Substitutions in a nanobody against a Terriglobus roseus DUF4174 protein

The target is a DUF4174 domain-containing protein from Terriglobus roseus.

Target sequence: MKTSATALLVTASAVATGAQQAPQDLLADLHHLARPVLIFGSAGDARVNEQYSALKDHAAESNDRQMHVILLCDTPLPQFQDGGAKPEMSVATLAEQQALRKRFHVAPEAFAVILVGKDGGEKLRSDRPVTWERLQSTIDAMPMRQQEMRSKPQ

Starting nanobody, numbered sequentially along the chain: QVQLVETGGGSVQAGDSLTLSCAASERISSFLSMGWYRQVPGKEREPVAALNIQRGSTNYADSVEGRFTISRDNAKNTMYLRMSSLKPEDTAVYYCAAVARRRRHGSDYYWGQGTQVTVSS

This is the structural model for those sequences.
Amino acid sequence: MKTSATALLVTASAVATGAQQAPQDLLADLHHLARPVLIFGSAGDARVNEQYSALKDHAAESNDRQMHVILLCDTPLPQFQDGGAKPEMSVATLAEQQALRKRFHVAPEAFAVILVGKDGGEKLRSDRPVTWERLQSTIDAMPMRQQEMRSKPQ
Amino acid sequence: QVQLVETGGGSVQAGDSLTLSCAASERISSFLSMGWYRQVPGKEREPVAALNIQRGSTNYADSVEGRFTISRDNAKNTMYLRMSSLKPEDTAVYYCAAVARRRRHGSDYYWGQGTQVTVSS
Repeated sequence: MKTSATALLVTASAVATGAQQAPQDLLADLHHLARPVLIFGSAGDARVNEQYSALKDHAAESNDRQMHVILLCDTPLPQFQDGGAKPEMSVATLAEQQALRKRFHVAPEAFAVILVGKDGGEKLRSDRPVTWERLQSTIDAMPMRQQEMRSKPQ
Repeated sequence: QVQLVETGGGSVQAGDSLTLSCAASERISSFLSMGWYRQVPGKEREPVAALNIQRGSTNYADSVEGRFTISRDNAKNTMYLRMSSLKPEDTAVYYCAAVARRRRHGSDYYWGQGTQVTVSS
């Protein structure tokens, strides 16, 4: 679905047609379905690429945990070019980035990584990139994740 | 279907300048960001320069900072990479790339087919 980018991006307010609602829509559909990983950064922030690479190196495991990367950086060109597995990912618009920085109390130029649970609650926050193992252990300790692992066929 | 077409590649001597162009099949104002990657055989593609379409802000790889400039002309639906003070290590296939958001979740990535730049010492 393609819309006039200039008009709809400017008027992405209360009108439901075009579905470019506030950042509530970016996270709201993921509520109960996925665990967003919000990666905030400024223009050219090498820490954004560092954090993305940690998830890319574990893309299948990330997808098994229903993680969804949201890139909230100024110039988001991911480096991935091979045919390997890719994390589920969305790139935020400038308006979405501004709204999410306000909602999560992330200063305009600050780097942050925030893991949000399926219940919509903040589960982890860092002002530096976090290891895959840190993300994995945080998620695997959650009761809902433990239930998922018991319910899945091998 | 979005198409990106690179032009302007070729063979030059070290110290020369070259400008690459990336023509888009639709208005570039519809993208979130665009940029240039390059690839040397046997290595992964690496980012060279990036442009936020909505803000106009740019960033560059350390190896090209001060020598390369990314720019655009919205009326021509074209992005450029001006490369000056070229070095043999700039030899690579250069790819244009764009990021769009066509769905509420996910992102669409578009790549050109690449253009060869060869810099002889």

All structures and binding effects described here are computed predictions, not experimental measurements.

The first mutant, R102→V + G106→S, leaves predicted affinity about the same, and the starting nanobody remains the template. Neither side chain at CDR3 position 102 engages the target steadily. G106 has a backbone hydrogen bond to target S90, whereas serine only grazes E88, M89 and S90. The pose shifts, and new framework salt bridges to target K56 and D82 may offset hydrogen bonds lost to D74 and L77.

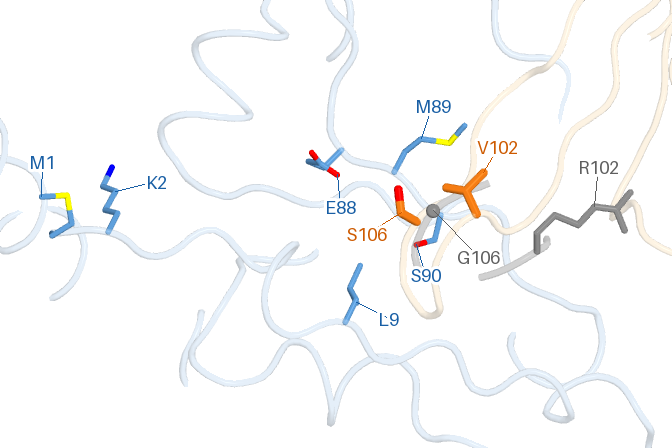
R102→V + G106→S with target E88, M89 and S90, showing old side chains in gray, new ones in orange and target residues in blue. These views use one predicted model apiece and draw its polar contacts as dashes; some don't hold up in repeat predictions, and the text doesn't count them.

N52→S + N59→S, in CDR2, is a better predicted binder and becomes the template. S52 still rests against target D74 but lacks the asparagine's hydrogen bonds, and S59 gives up a hydrogen bond to target T75 for a light touch. Binder Q54 newly meets target L94. Smaller side chains may let CDR2 settle against this loop, but the contacts alone do not explain the gain.

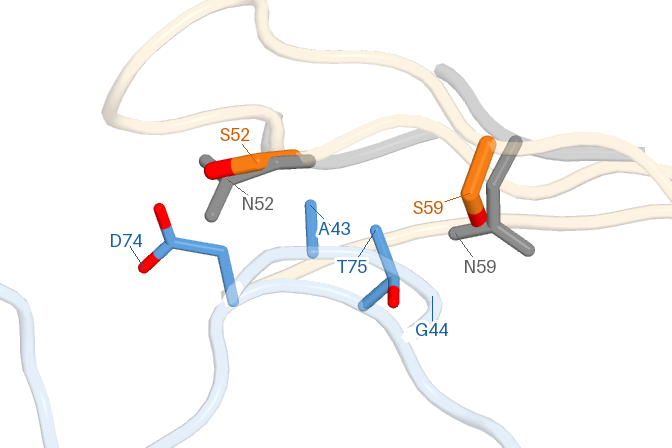
N52→S + N59→S with target A43, G44, D74 and T75.

With S33→N + H105→N, predicted affinity is essentially unchanged, so the template stays. In CDR1, N33 only brushes target P76, which serine lay against. In CDR3, N105 keeps target L30 but loses the histidine's contacts with D29 and H68. New framework contacts with target F80 and D82 may compensate.

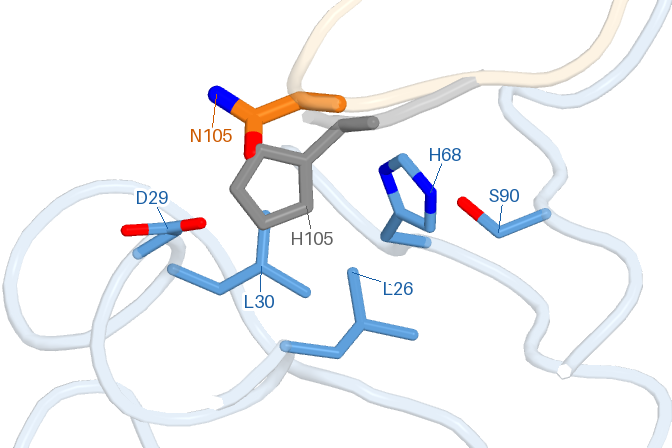
H105→N with target L26, D29, L30, H68 and S90.

S33→I + G35→N + Q54→E is predicted to bind more tightly and is carried forward. I33 offers a larger nonpolar surface to the ring of target P76, N35 lightly touches P76 and L77, and E54 retains the glutamine's packing and backbone hydrogen bond at target L94. The pose shifts, and the framework gains contacts with target F80 and D82. These also appear in the previous mutant, so they may not suffice, and no single substitution can be credited.

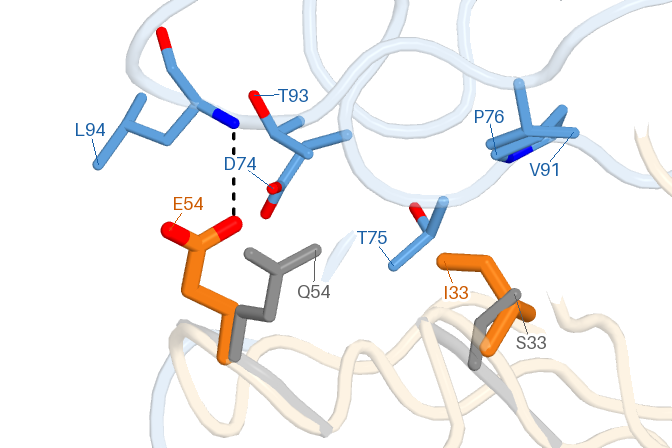
S33→I + Q54→E with target D74, T75, P76, V91, T93 and L94, the old binder overlaid on the new pose.

E54→F + S57→K + R103→E is far less likely to bind, by the model, and is discarded. In the template, E54 hydrogen-bonds to the backbone of target L94 and S57 to target D74, while R103 has no lasting partner. The mutant cannot be placed reliably, so its contacts are unknown. Bulkier side chains may disrupt the CDR2 hydrogen bonds.

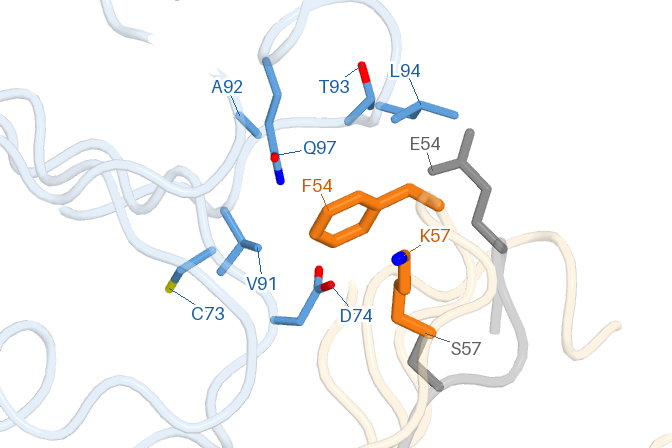
E54→F + S57→K with target D74, T93, L94 and neighboring residues.

For S59→N + S107→T + Y109→F, predicted affinity is lower, and the template is kept. S59 hydrogen-bonds to target T75; asparagine bonds to that residue's backbone and also reaches G44 and L77. F109 preserves the tyrosine's contacts with target F80 and M89. T107 keeps a hydrogen bond to target V91 but loses the serine's main-chain pairing with M89, suggesting that a branched side chain fits poorly against this strand.

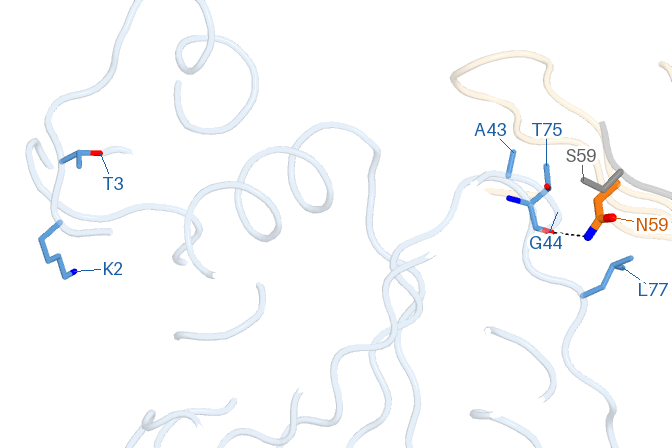
S59→N with target A43, G44, T75 and L77.

G106→L + Y109→I is more likely to bind, by the model, and takes over as the template. Where glycine scarcely meets the target, L106 lies against H68 and E88, plausibly filling unused space. I109 covers target F80 and M89 as tyrosine did, so this nonpolar patch does not seem to need an aromatic partner. Binder I33 also gains target V91, and framework E44 forms a salt bridge with target K56.

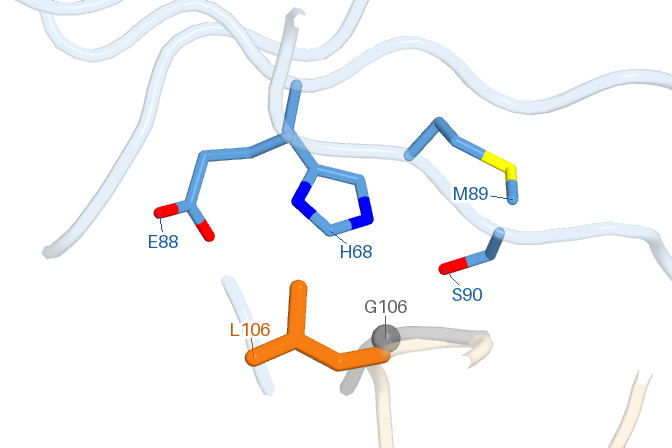
G106→L with target H68, E88, M89 and S90.

The CDR1 mutant F31→L + I33→S is a poorer predicted binder and is not retained. Position 31 makes no persistent contact in either form, but serine loses the isoleucine's hold on target P76 and V91. Framework contacts with target Q79 and Q81 also lapse. The loss of nonpolar packing at position 33 is the likelier cause.

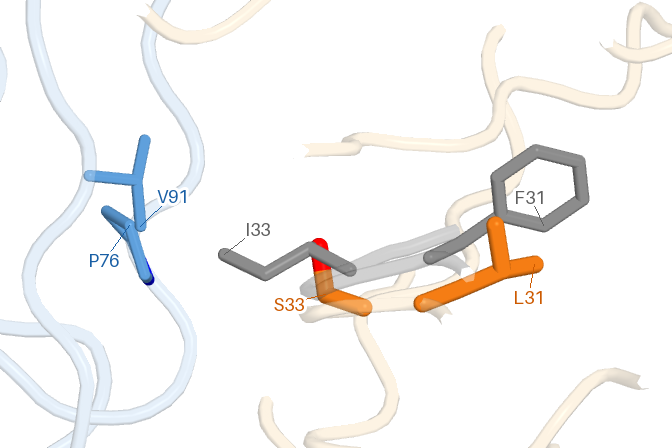
F31→L + I33→S with target P76 and V91.

R55→H + R101→Y is predicted to bind much more weakly, leaving the template in place. In CDR2, H55 still touches target D74 and L94, but a hydrogen bond replaces the arginine's salt bridge to D74. In CDR3, Y101 loses both the salt bridge to target E96 and the hydrogen bond to the V91 backbone. These acidic sites appear to favor long, positively charged partners.

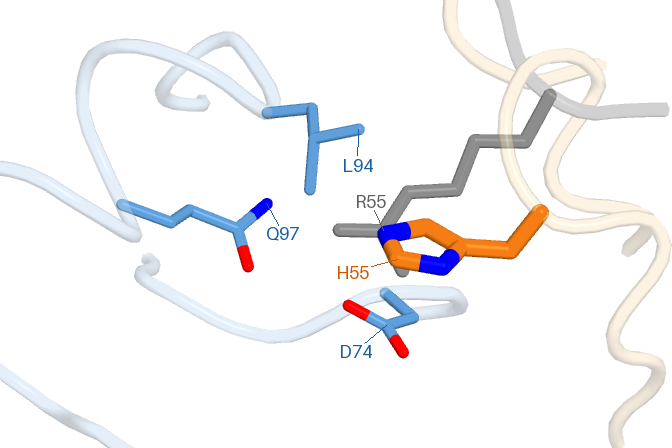
R55→H with target D74, L94 and Q97.

Predicted affinity is much lower for S59→D + R101→A + R104→A, which is set aside. D59 touches target G44 and L77 but lacks the serine's hydrogen bond to T75. The alanines have neither the reach nor the charge to keep the salt bridges from R101 to target E96 and from R104 to target D29. Stripping these ion pairs from CDR3 probably accounts for much of the drop.

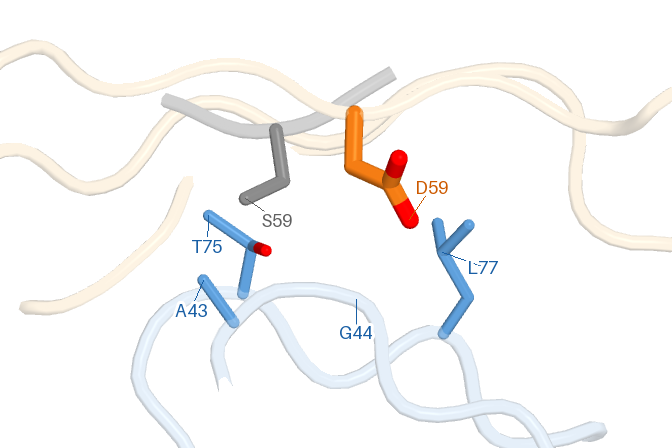
S59→D with target A43, G44, T75 and L77.

R55→M + R101→L + S107→E is a far poorer predicted binder and is dropped. M55 preserves packing with target D74 and L94 without the salt bridge, and L101 merely skims target T93. E107 loses the serine's hydrogen bonds to the target strand and brings a negative charge near E88. Binder R104 takes over target V91 and E96 from R101, without rescuing the design.

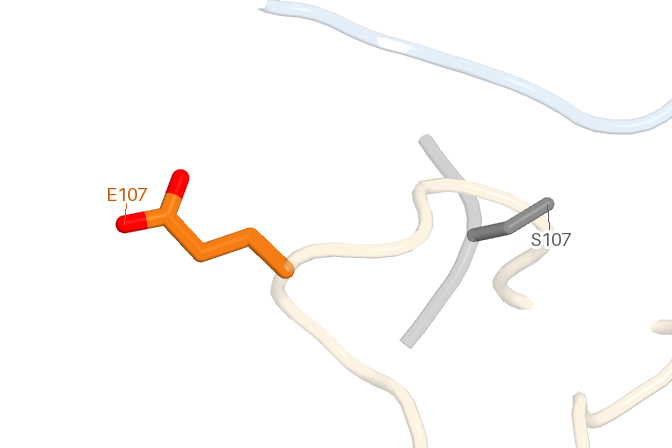
S107→E, with the old binder overlaid on the new pose and no target residue near enough to draw.

By the model, S107→F + I109→L is much less likely to bind, and the template stands. F107 lies along target M89, S90 and V91 but makes none of the serine's hydrogen bonds. L109 keeps target F80 and loses M89. Added nonpolar bulk seems a poor replacement for close pairing with the strand backbone.

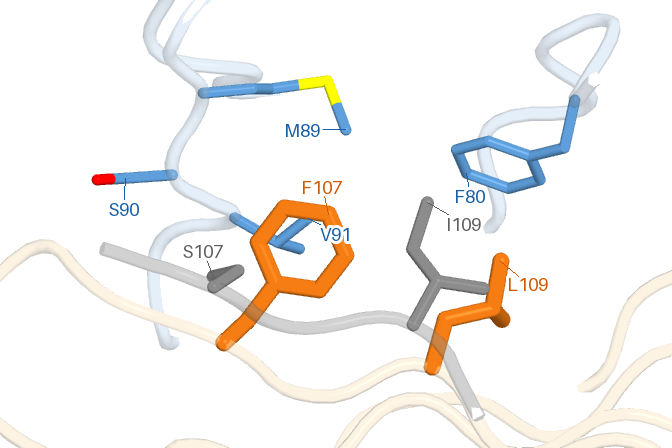
S107→F + I109→L with target F80, M89, S90 and V91.

S57→T + R101→S + S107→H has much lower predicted affinity and goes no further. T57 lacks the serine's hydrogen bond to target D74, and S101 no longer holds target V91 or E96. The pose shifts, with H107 meeting target K86 and P87 instead of the M89–V91 strand. Any of these losses could contribute.

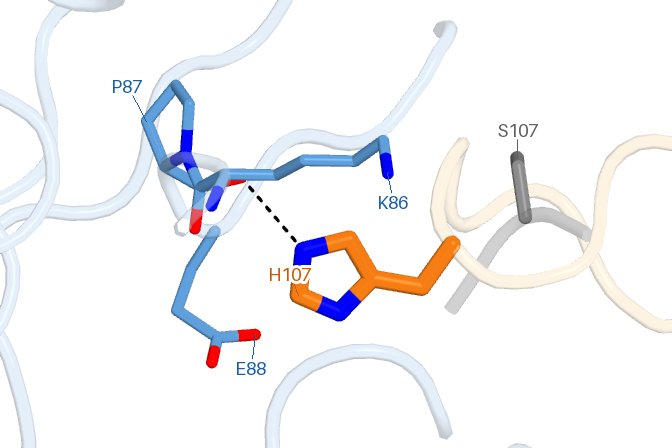
S107→H with target K86, P87 and E88, the old binder overlaid on the new pose.

The mutant R104→Q + L106→E is predicted to bind more weakly and is not adopted. Q104 remains against target D29, with a neutral hydrogen bond in place of the salt bridge. E106 exchanges the leucine's packing against target H68 and E88 for a like charge beside E88. Both substitutions make CDR3 less positive, which probably suits this acidic surface poorly.

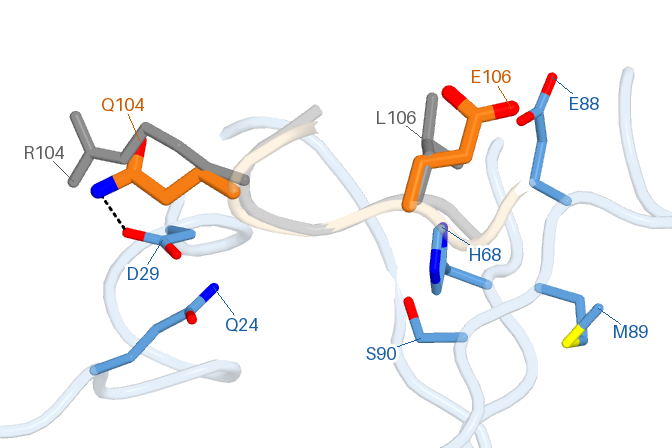
R104→Q + L106→E with target D29, H68, E88, M89 and S90.

L32→Y + A50→G is a much poorer predicted binder, so the template is unchanged. In CDR1, tyrosine contacts target T93 rather than V91, the leucine's partner. In CDR2, glycine lacks the methyl group that rests on target T75 and L77. Binder I33 also leaves target P76 and V91 for L77, suggesting that this nonpolar cluster depends on closely matched side-chain sizes.

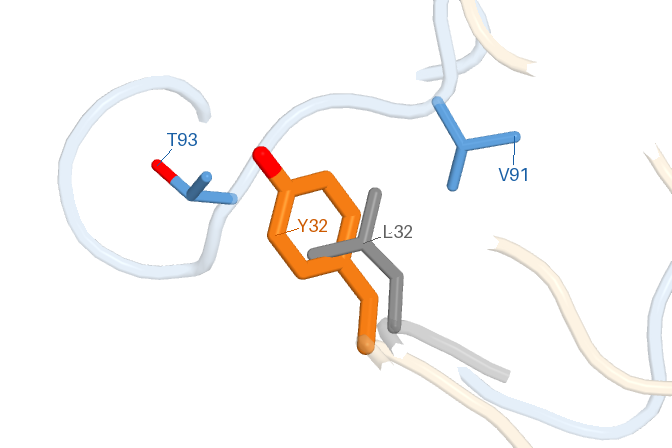
L32→Y with target V91 and T93.

The best design overall is the seventh mutant, which carries S33→I + G35→N + N52→S + Q54→E + N59→S + G106→L + Y109→I. It is a far better predicted binder than the starting nanobody, and its interface is modelled with confidence.

Final sequence: QVQLVETGGGSVQAGDSLTLSCAASERISSFLIMNWYRQVPGKEREPVAALSIERGSTSYADSVEGRFTISRDNAKNTMYLRMSSLKPEDTAVYYCAAVARRRRHLSDIYWGQGTQVTVSS

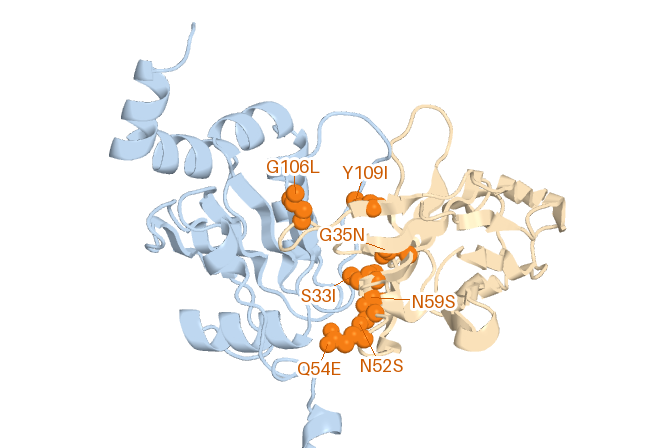
The final complex, with the target in pale blue, the binder in pale orange and side chains that differ from the start as orange spheres.

The predictions favor a binder that meets the target's acidic residues with arginines: R55 for D74, R101 for E96 and R104 for D29. They also favor a small serine at binder position 107, hydrogen-bonded along the target's M89–V91 strand. Every mutant replacing R101 or S107 fares worse, although each carries other substitutions too.

Aliphatic side chains are favored around these polar anchors: binder L32 and I33 over target V91 and P76, A50 against T75 and L77, L106 beside H68 and E88, and I109 on F80 and M89. Serines at binder positions 52, 57 and 59 suit the target's D74–T75 loop, while framework Y37, E44, R45, P47 and W111 hold the L77–D82 stretch. The models argue against removing the interface arginines, placing acidic residues near target E88, enlarging binder positions 32, 57 or 107, and trimming the nonpolar side chains at 33 and 50.